Designing a nanobody against a PadR family regulator

This site on a PadR family transcriptional regulator from Eubacteriales poses a problem of mixed chemistry. Lysines, arginines and glutamates lie among tyrosines and prolines, so a binder must accommodate both kinds of charge alongside surfaces that prefer to be shielded from water.

Target sequence: MDNQLKRGLLDICVLAAIKPEPSYGYKIIKDVKPYITISESTLYPILRRLEDSGSLNVNSVEHNGRLRKYYEITNSGHKRLVDFTEEWREIMAIYEFVTKEVGTSQASSAETGTGEAETGTGEAGTNEAEATQAEIKEGETNE

Starting nanobody: EVQLVESGGGVVQPGGSLRLSCVASRIISGINNMAWYRQTPGNQRDWLATIDDDGITVYADSVKGRFTVSRDNAKNTVYLQMNSLRPEDTALYYCRDSDGDYWGQGTLVTVSS

Modelled complex:
């Protein structure tokens, strides 16, 4: 997964963790852990970025000499969550299309109606050869 | 698995007070982060207040100054003291274990004359 895309998904996960009620650093890490692993060194830059964009507010609360920063989602932060779910529907549609095509190697014409059937010769087997040619490009450009 | 039971709901006149209790059972190491929510028909549950394991409290603006959350760790119990009740406070009130995402069954509060 691209690092920039991953950072955007982490921002959404942190917002989702504080959407039901205000929360704090350690609890946010614990709550998101079933879905994605975040270290403290990763979390606090996210929280700062979200505060700077107006997606959350920070309140410091003191009790028995201890200070705890609570992070509370704003209306703008809530809108980011809603917008993400709407964009996700588009991603899901693309995913479903891709999953269908990946599962259709050597597929008969019955799945596609009339004439979208892949032939059993060469294309399924040689697609890895084309991936190998892309590998040469990818290995030199993406490292 | 944590089990939460709310009690103390009832009918009260505007301006009155009620104290809700939430008793947690089947706990290995005591109650942790606890919260109160309420729900009116056709709406999502609204967060009201949180009390964490250090006793730090945070309140929604709609109840700040009127509601007070407290805890008694020896009894595995969380309380919600509700003062200056208004008709719009009529709702089903839920206790939540925010760490394990466990909910109680709710206790009904009705504020009417």
């Amino acid at each position: 997964m691209d690092n920039q895309l991953k950072r955007g998904l982490l921002d959404i996960c942190v917002l989702a963790a504080i959407k039901p009620e205000p929360s704090y650093g350690y609890k946010i890490i614990k709550d998101v852990k079933p879905y994605i692993t975040i270290s403290e060194s990763t979390l606090y830059p996210i929280l700062r970025r979200l505060e700077d964009s107006g997606s959350l507010n920070v309140n410091s609360v003191e009790h028995n000499g201890r200070l705890r920063k609570y992070y509370e989602i704003t209306n703008s932060g809530h809108k980011r969550l809603v917008d993400f779910t709407e964009e996700w529907r588009e991603i899901m549609a693309i995913y479903e299309f891709v999953t269908k095509e990946v599962g259709t190697s050597q597929a008969s014409s019955a799945e596609t109606g009339t004439g979208e059937a892949e032939t059993g010769t060469g294309e399924a087997g040689t697609n890895e050869a084309e991936a190998t040619q892309a590998e040469i490009k990818e290995g030199e450009t993406n490292e | 698995e944590v089990q939460l039971v709310e009690s103390g709901g009832g009918v009260v006149q505007p301006g009155g007070s009620l104290r809700l209790s939430c008793v947690a059972s089947r706990i290995i190491s005591g109650i942790n982060n606890m919260a109160w929510y309420r729900q009116t028909p056709g709406n999502q549950r609204d967060w009201l207040a949180t009390i964490d394991d250090d006793g730090i409290t945070v309140y929604a603006d709609s109840v700040k100054g009127r509601f007070t959350v407290s805890r008694d760790n020896a009894k595995n119990t969380v309380y919600l003291q509700m003062n200056s009740l208004r008709p719009e406070d009529t709702a089903l009130y839920y206790c939540r274990d925010s760490d394990g995402d466990y909910w109680g069954q709710g206790t009904l509060v009705t504020v009417s004359s």

Every structure and every verdict on binding here is computed, not measured. Residues are numbered sequentially along each chain, not by an antibody scheme. Changes are always in the binder, and each variant is made from and compared with the baseline, the best design so far.

1. What do A35N in CDR1 and R96H in CDR3 do together? Result: The calculation strongly disfavors them. In the baseline, A35 grazes the target's loop residue E21 and R96 forms a salt bridge with it. The variant has no reliable pose. Histidine, shorter and mostly neutral, probably cannot replace that bridge, though A35N may contribute too.

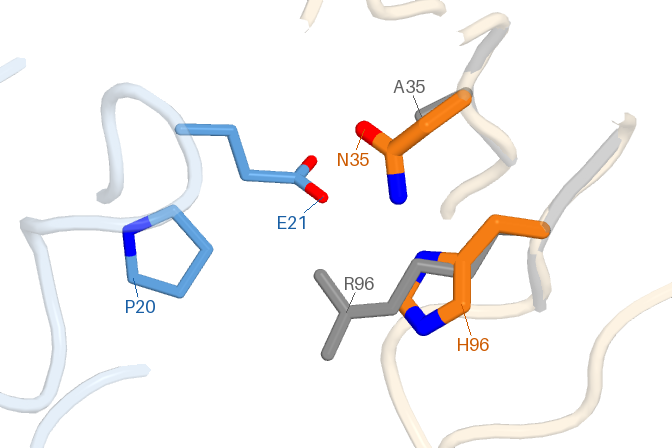
R96H and A35N overlaid on the earlier pose near P20 and E21, with old side chains gray, new ones orange and target residues blue. Here and below, any dashes link polar atoms that lie close in one sampled model; the discussion ignores those that don't recur across predictions.

2. How does G55S in CDR2 fare? Result: It is predicted to boost binding and enters the baseline. Glycine and serine both only brush the target's H63, so the contacts do not explain the gain.

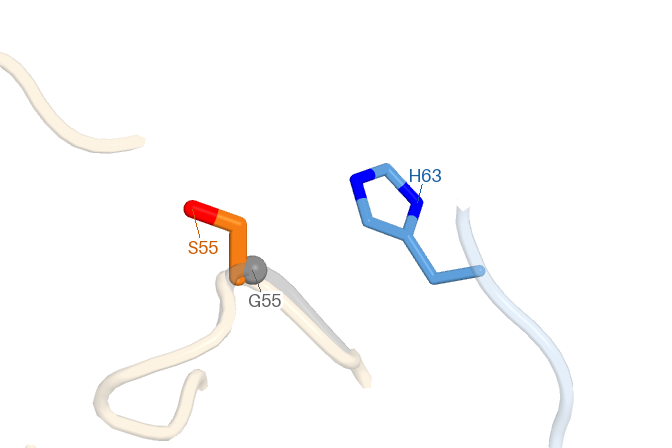
G55S beside target H63.

3. What follows from D52N and I56G in CDR2? Result: Predicted binding falls sharply. D52 normally forms a salt bridge with target R68 and a hydrogen bond with Y70, while I56 rests on V61, H63 and R68, all in strands. No dependable pose emerges, and losing either the charge or the nonpolar bulk could be responsible.

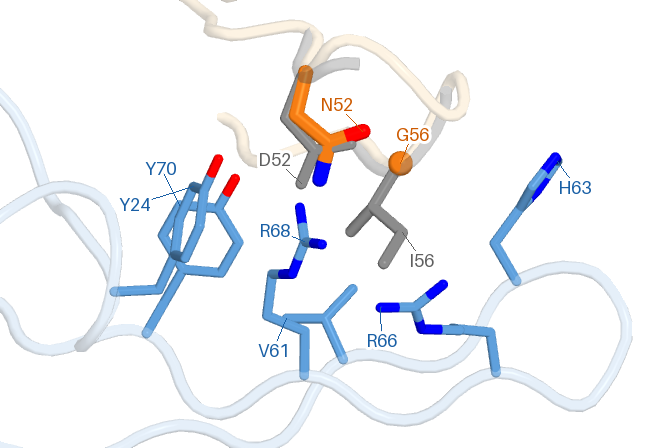
I56G and D52N overlaid on the earlier pose near target V61, H63, R68 and Y70.

4. How do S55G and I56E in CDR2 compare with the baseline? Result: They are heavily disfavored by the calculation. The first undoes the serine beside target H63, and the second puts a charge where isoleucine covers V61, H63 and R68. With no trustworthy pose, their effects cannot be separated here.

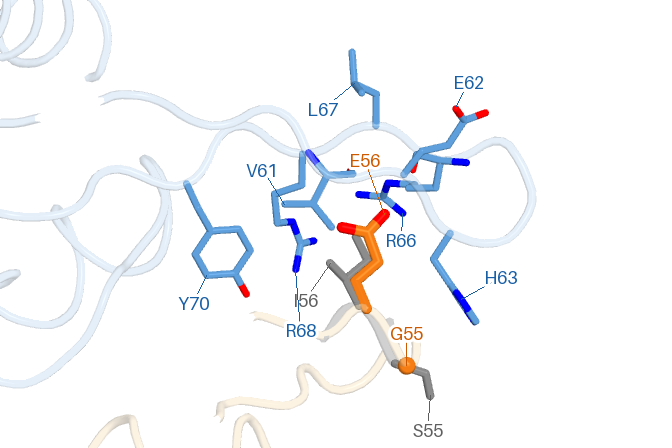
I56E and S55G overlaid on the earlier pose near target V61, H63 and R68.

5. What happens with D53W in CDR2 and D99Y in CDR3? Result: The pair is predicted to diminish binding greatly. Aromatic rings replace D53, which pairs with target R68, and D99, which pairs with K27 but lies near the like-charged D31. The pose is unresolved, so neither ring can be blamed alone.

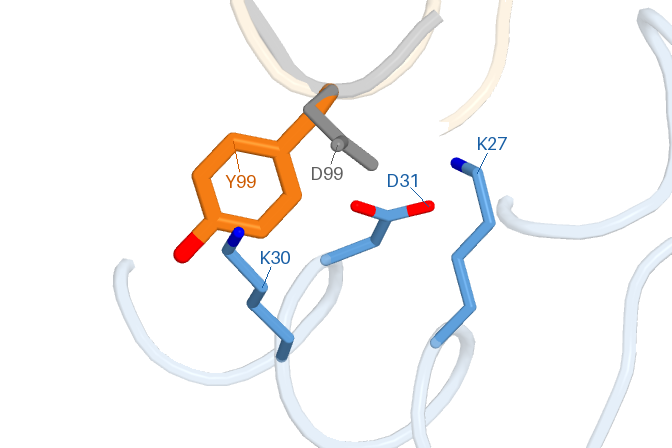
D99Y overlaid on the earlier pose near target K27, K30 and D31.

6. What is the effect of D54A and V58L in CDR2? Result: The calculation favors them, and both are carried forward. Position 54 gives up salt bridges with target R66 and R68 for light contact with H63 and R68. Position 58 shifts from P22 and Y70 to V61 and Y70, and binder T50 loses its hydrogen bond to E21. Leucine may cover the strands better, but the credit belongs to the pair.

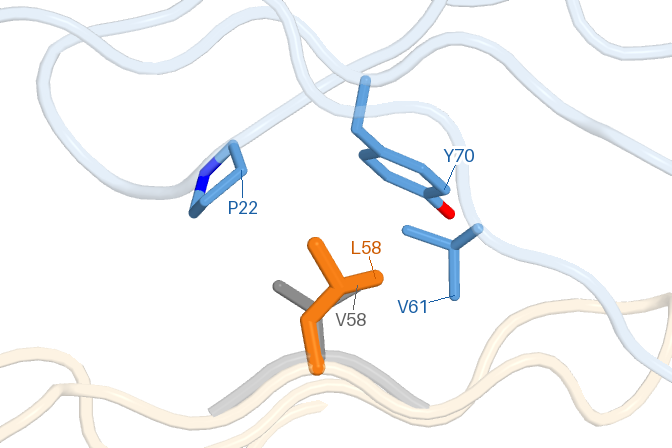
V58L near target P22, V61 and Y70, with the old binder overlaid on the new pose.

7. How do D52I and D53S in CDR2 fare? Result: A large loss of binding is predicted. Both aspartates pair with target R68, and D52 also hydrogen-bonds to Y70 and lies against it. The variant cannot be placed with confidence, plausibly because neither replacement balances the arginine's charge.

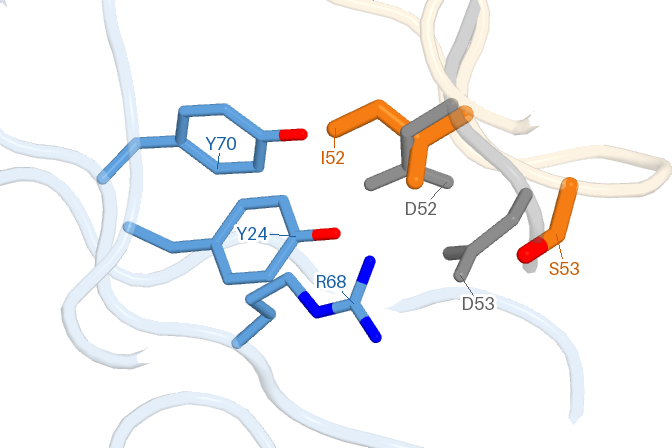
D52I and D53S overlaid on the earlier pose near target Y24, R68 and Y70.

8. What does I56E do on its own? Result: It is strongly disfavored by the calculation. Isoleucine lies against target V61 and R68, whereas glutamate yields no reliable pose. Despite the nearby positive charge, this spot seems to need a nonpolar side chain, and this change could suffice to explain variant 4.

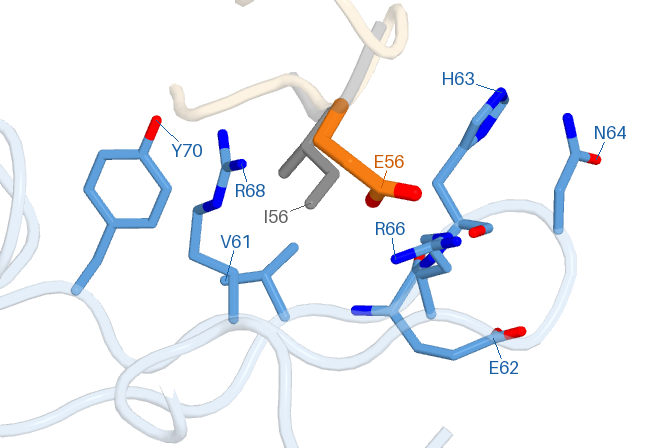
I56E overlaid on the earlier pose near target V61, H63 and R68.

9. What comes of S55T and L58D in CDR2? Result: They are predicted to diminish binding markedly. S55 only skims target H63, but L58 covers V61 and Y70. Burying aspartate there is the likelier problem, although there is no dependable pose and threonine is not tested alone.

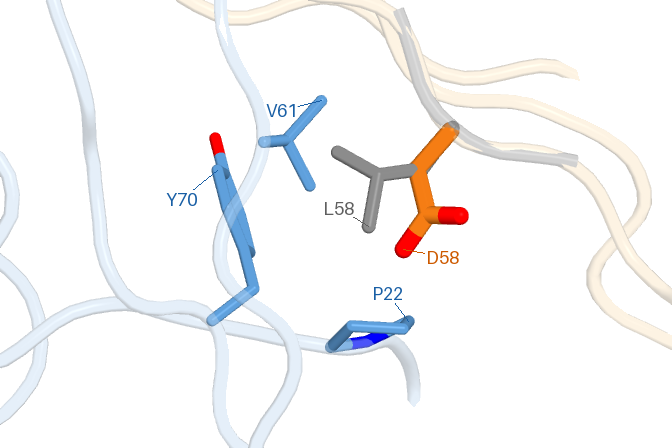
L58D overlaid on the earlier pose near target P22, V61 and Y70.

10. How do N33R in CDR1 and R96Y in CDR3 perform? Result: The calculation disfavors them by a wide margin. R33 keeps the hydrogen bond to target Y24 and leans on that ring in place of K27, but brings positive charge near R68. Y96 scarcely reaches E21, losing the salt bridge. These costs apparently outweigh new hydrogen bonds from the binder's A54 backbone to H63 and from its D99 to Y24.

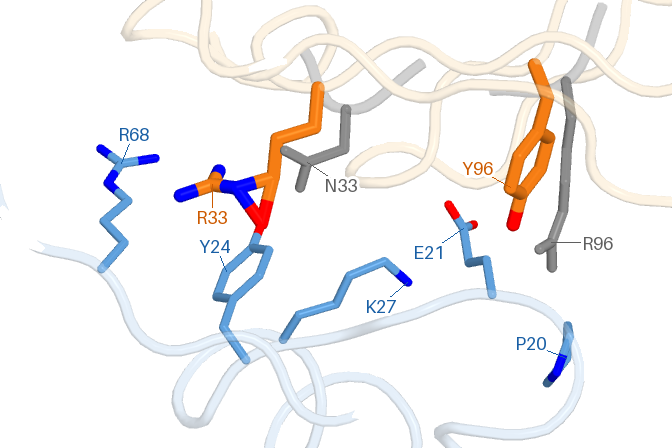
N33R and R96Y near target E21, Y24, K27 and R68.

11. What does D99E in CDR3 do? Result: Predicted binding drops steeply. In this baseline D99 only grazes target K27, K30 and D31, while glutamate forms a salt bridge with K30. Binder T50 regains its hydrogen bond to E21, and N33 loses its packing against K27. The contacts do not readily explain so large a drop.

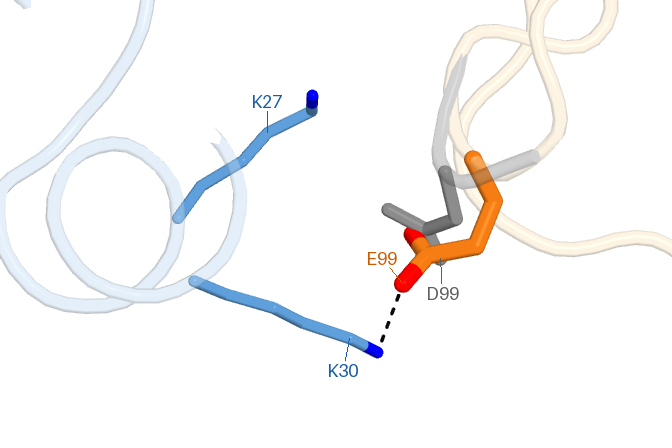
D99E near target K27 and K30.

12. What about D52E and S55Y in CDR2? Result: The variant is strongly disfavored by the calculation. Glutamate keeps the charge but may be too long to engage target R68 and Y70 as D52 does, and tyrosine adds bulk beside H63. The pose is too uncertain to decide between these explanations.

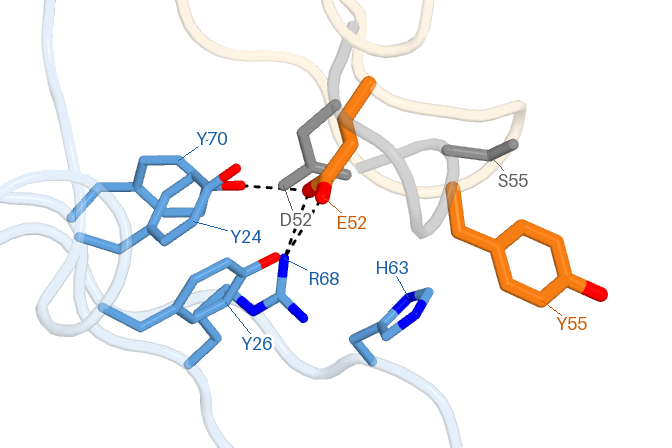
D52E and S55Y near target H63, R68 and Y70.

13. How do T50A and I56Y in CDR2 compare? Result: They are predicted to diminish binding substantially. T50 makes only slight contact with target E21 and Y70, while I56 sits against V61 and R68. No credible pose is found. The ring may fit poorly in isoleucine's place, though alanine could also matter.

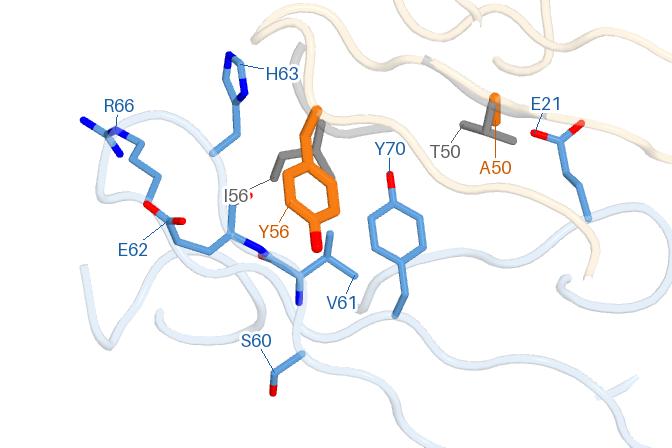
I56Y and T50A overlaid on the earlier pose near target E21, V61 and Y70.

14. What is the effect of N33M in CDR1? Result: The calculation heavily disfavors it. Methionine lies against target Y24 and K27 but loses asparagine's hydrogen bond to Y24, while binder T50 regains its bond to E21. Packing alone seems a poor substitute for the small polar amide.

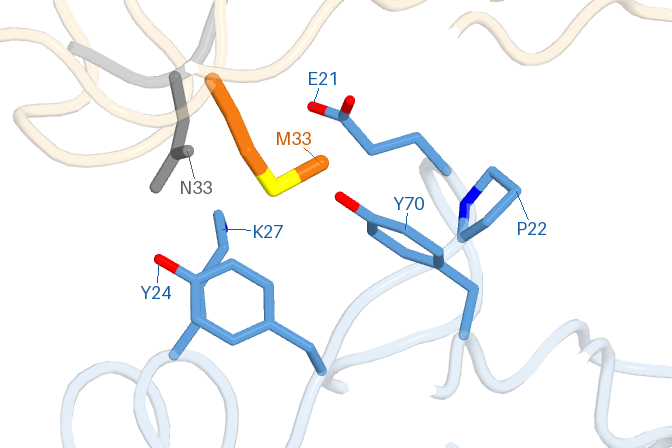
N33M near target Y24 and K27.

15. What follows from N33D in CDR1 and L58F in CDR2? Result: Binding is predicted to be much weaker. N33 hydrogen-bonds to target Y24 and rests on K27, and L58 covers V61 and Y70. The variant lacks a reliable pose. Either the added charge or the larger ring may upset the fit.

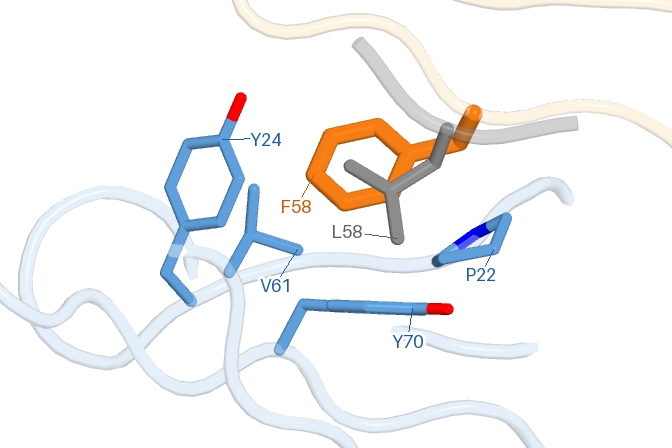
L58F near target P22, Y24, V61 and Y70.

16. How do T50I in CDR2 and D99W in CDR3 fare? Result: They are predicted to boost binding, and both join the baseline. The old residues only brush the target. I50 now lies against E21 and P22, while W99 spreads over helix residues Y26, K27 and K30 and makes a backbone hydrogen bond with K30. Binder N33 no longer rests on K27. Greater nonpolar burial probably helps, but neither change is isolated.

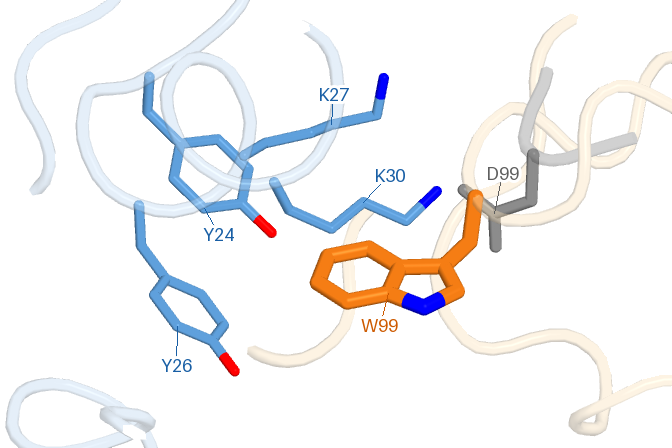
D99W near target Y24, Y26, K27 and K30.

17. What do D52F and D53N in CDR2 do? Result: The calculation strongly disfavors them. They remove the acidic groups that pair with target R68, including the one hydrogen-bonded to Y70. No dependable pose remains, as in variant 7, which also neutralizes both positions.

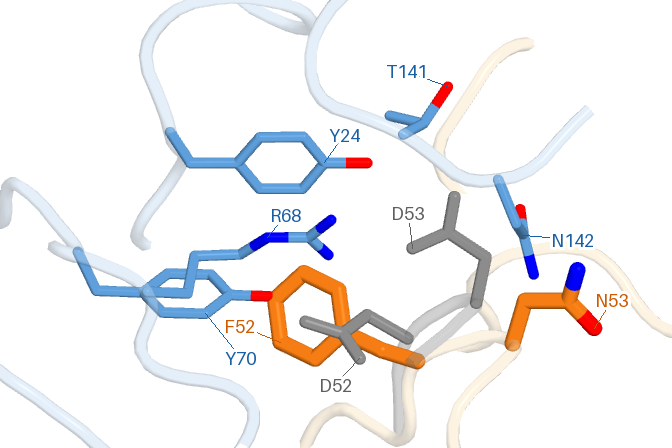
D52F and D53N overlaid on the earlier pose near target Y24, R68 and Y70.

The best design is variant 16, carrying T50I, D54A, G55S, V58L and D99W. It is predicted to bind far better than the start, with a confidently modelled interface.

Final nanobody: EVQLVESGGGVVQPGGSLRLSCVASRIISGINNMAWYRQTPGNQRDWLAIIDDASITLYADSVKGRFTVSRDNAKNTVYLQMNSLRPEDTALYYCRDSWGDYWGQGTLVTVSS

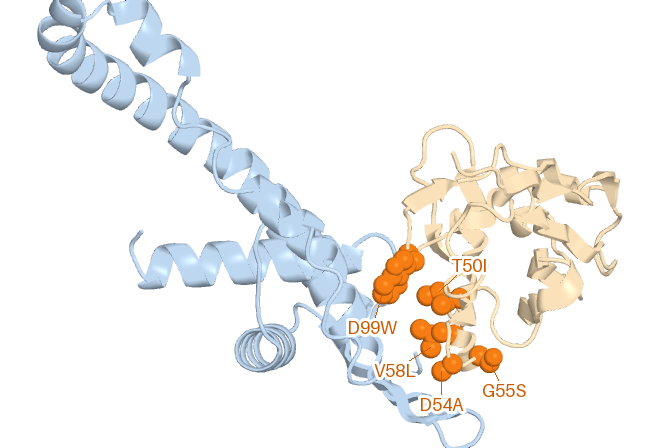
The final complex, with the target pale blue, the binder pale orange and side chains that differ from the start as orange spheres.

For this target, the predictions favor a few well-placed polar anchors surrounded by nonpolar packing. The binder's D52 and D53 pair with target R68, and its N33 hydrogen-bonds to Y24. Target E21 is held by binder R96, S98 and framework Y37, while framework Q44 reaches K19. Every variant altering position 33, 52, 53 or 96 is disfavored, though of these only N33M is tested alone.

For packing, the predictions favor branched aliphatic side chains: I56 and L58 over the target's V61, R68 and Y70, and I50 beside framework W47 over E21 and P22. The best design also lays W99 across the target helix and keeps positions 54 and 55 small.

The predictions argue against glutamate at 56 or 99 and methionine at 33. Less certainly, they disfavor aspartate at 58 and aromatic rings at 56 or 58. A salt bridge is no guarantee of predicted gain: D99E adds one and is disfavored, while the favored variant containing D54A gives salt bridges up.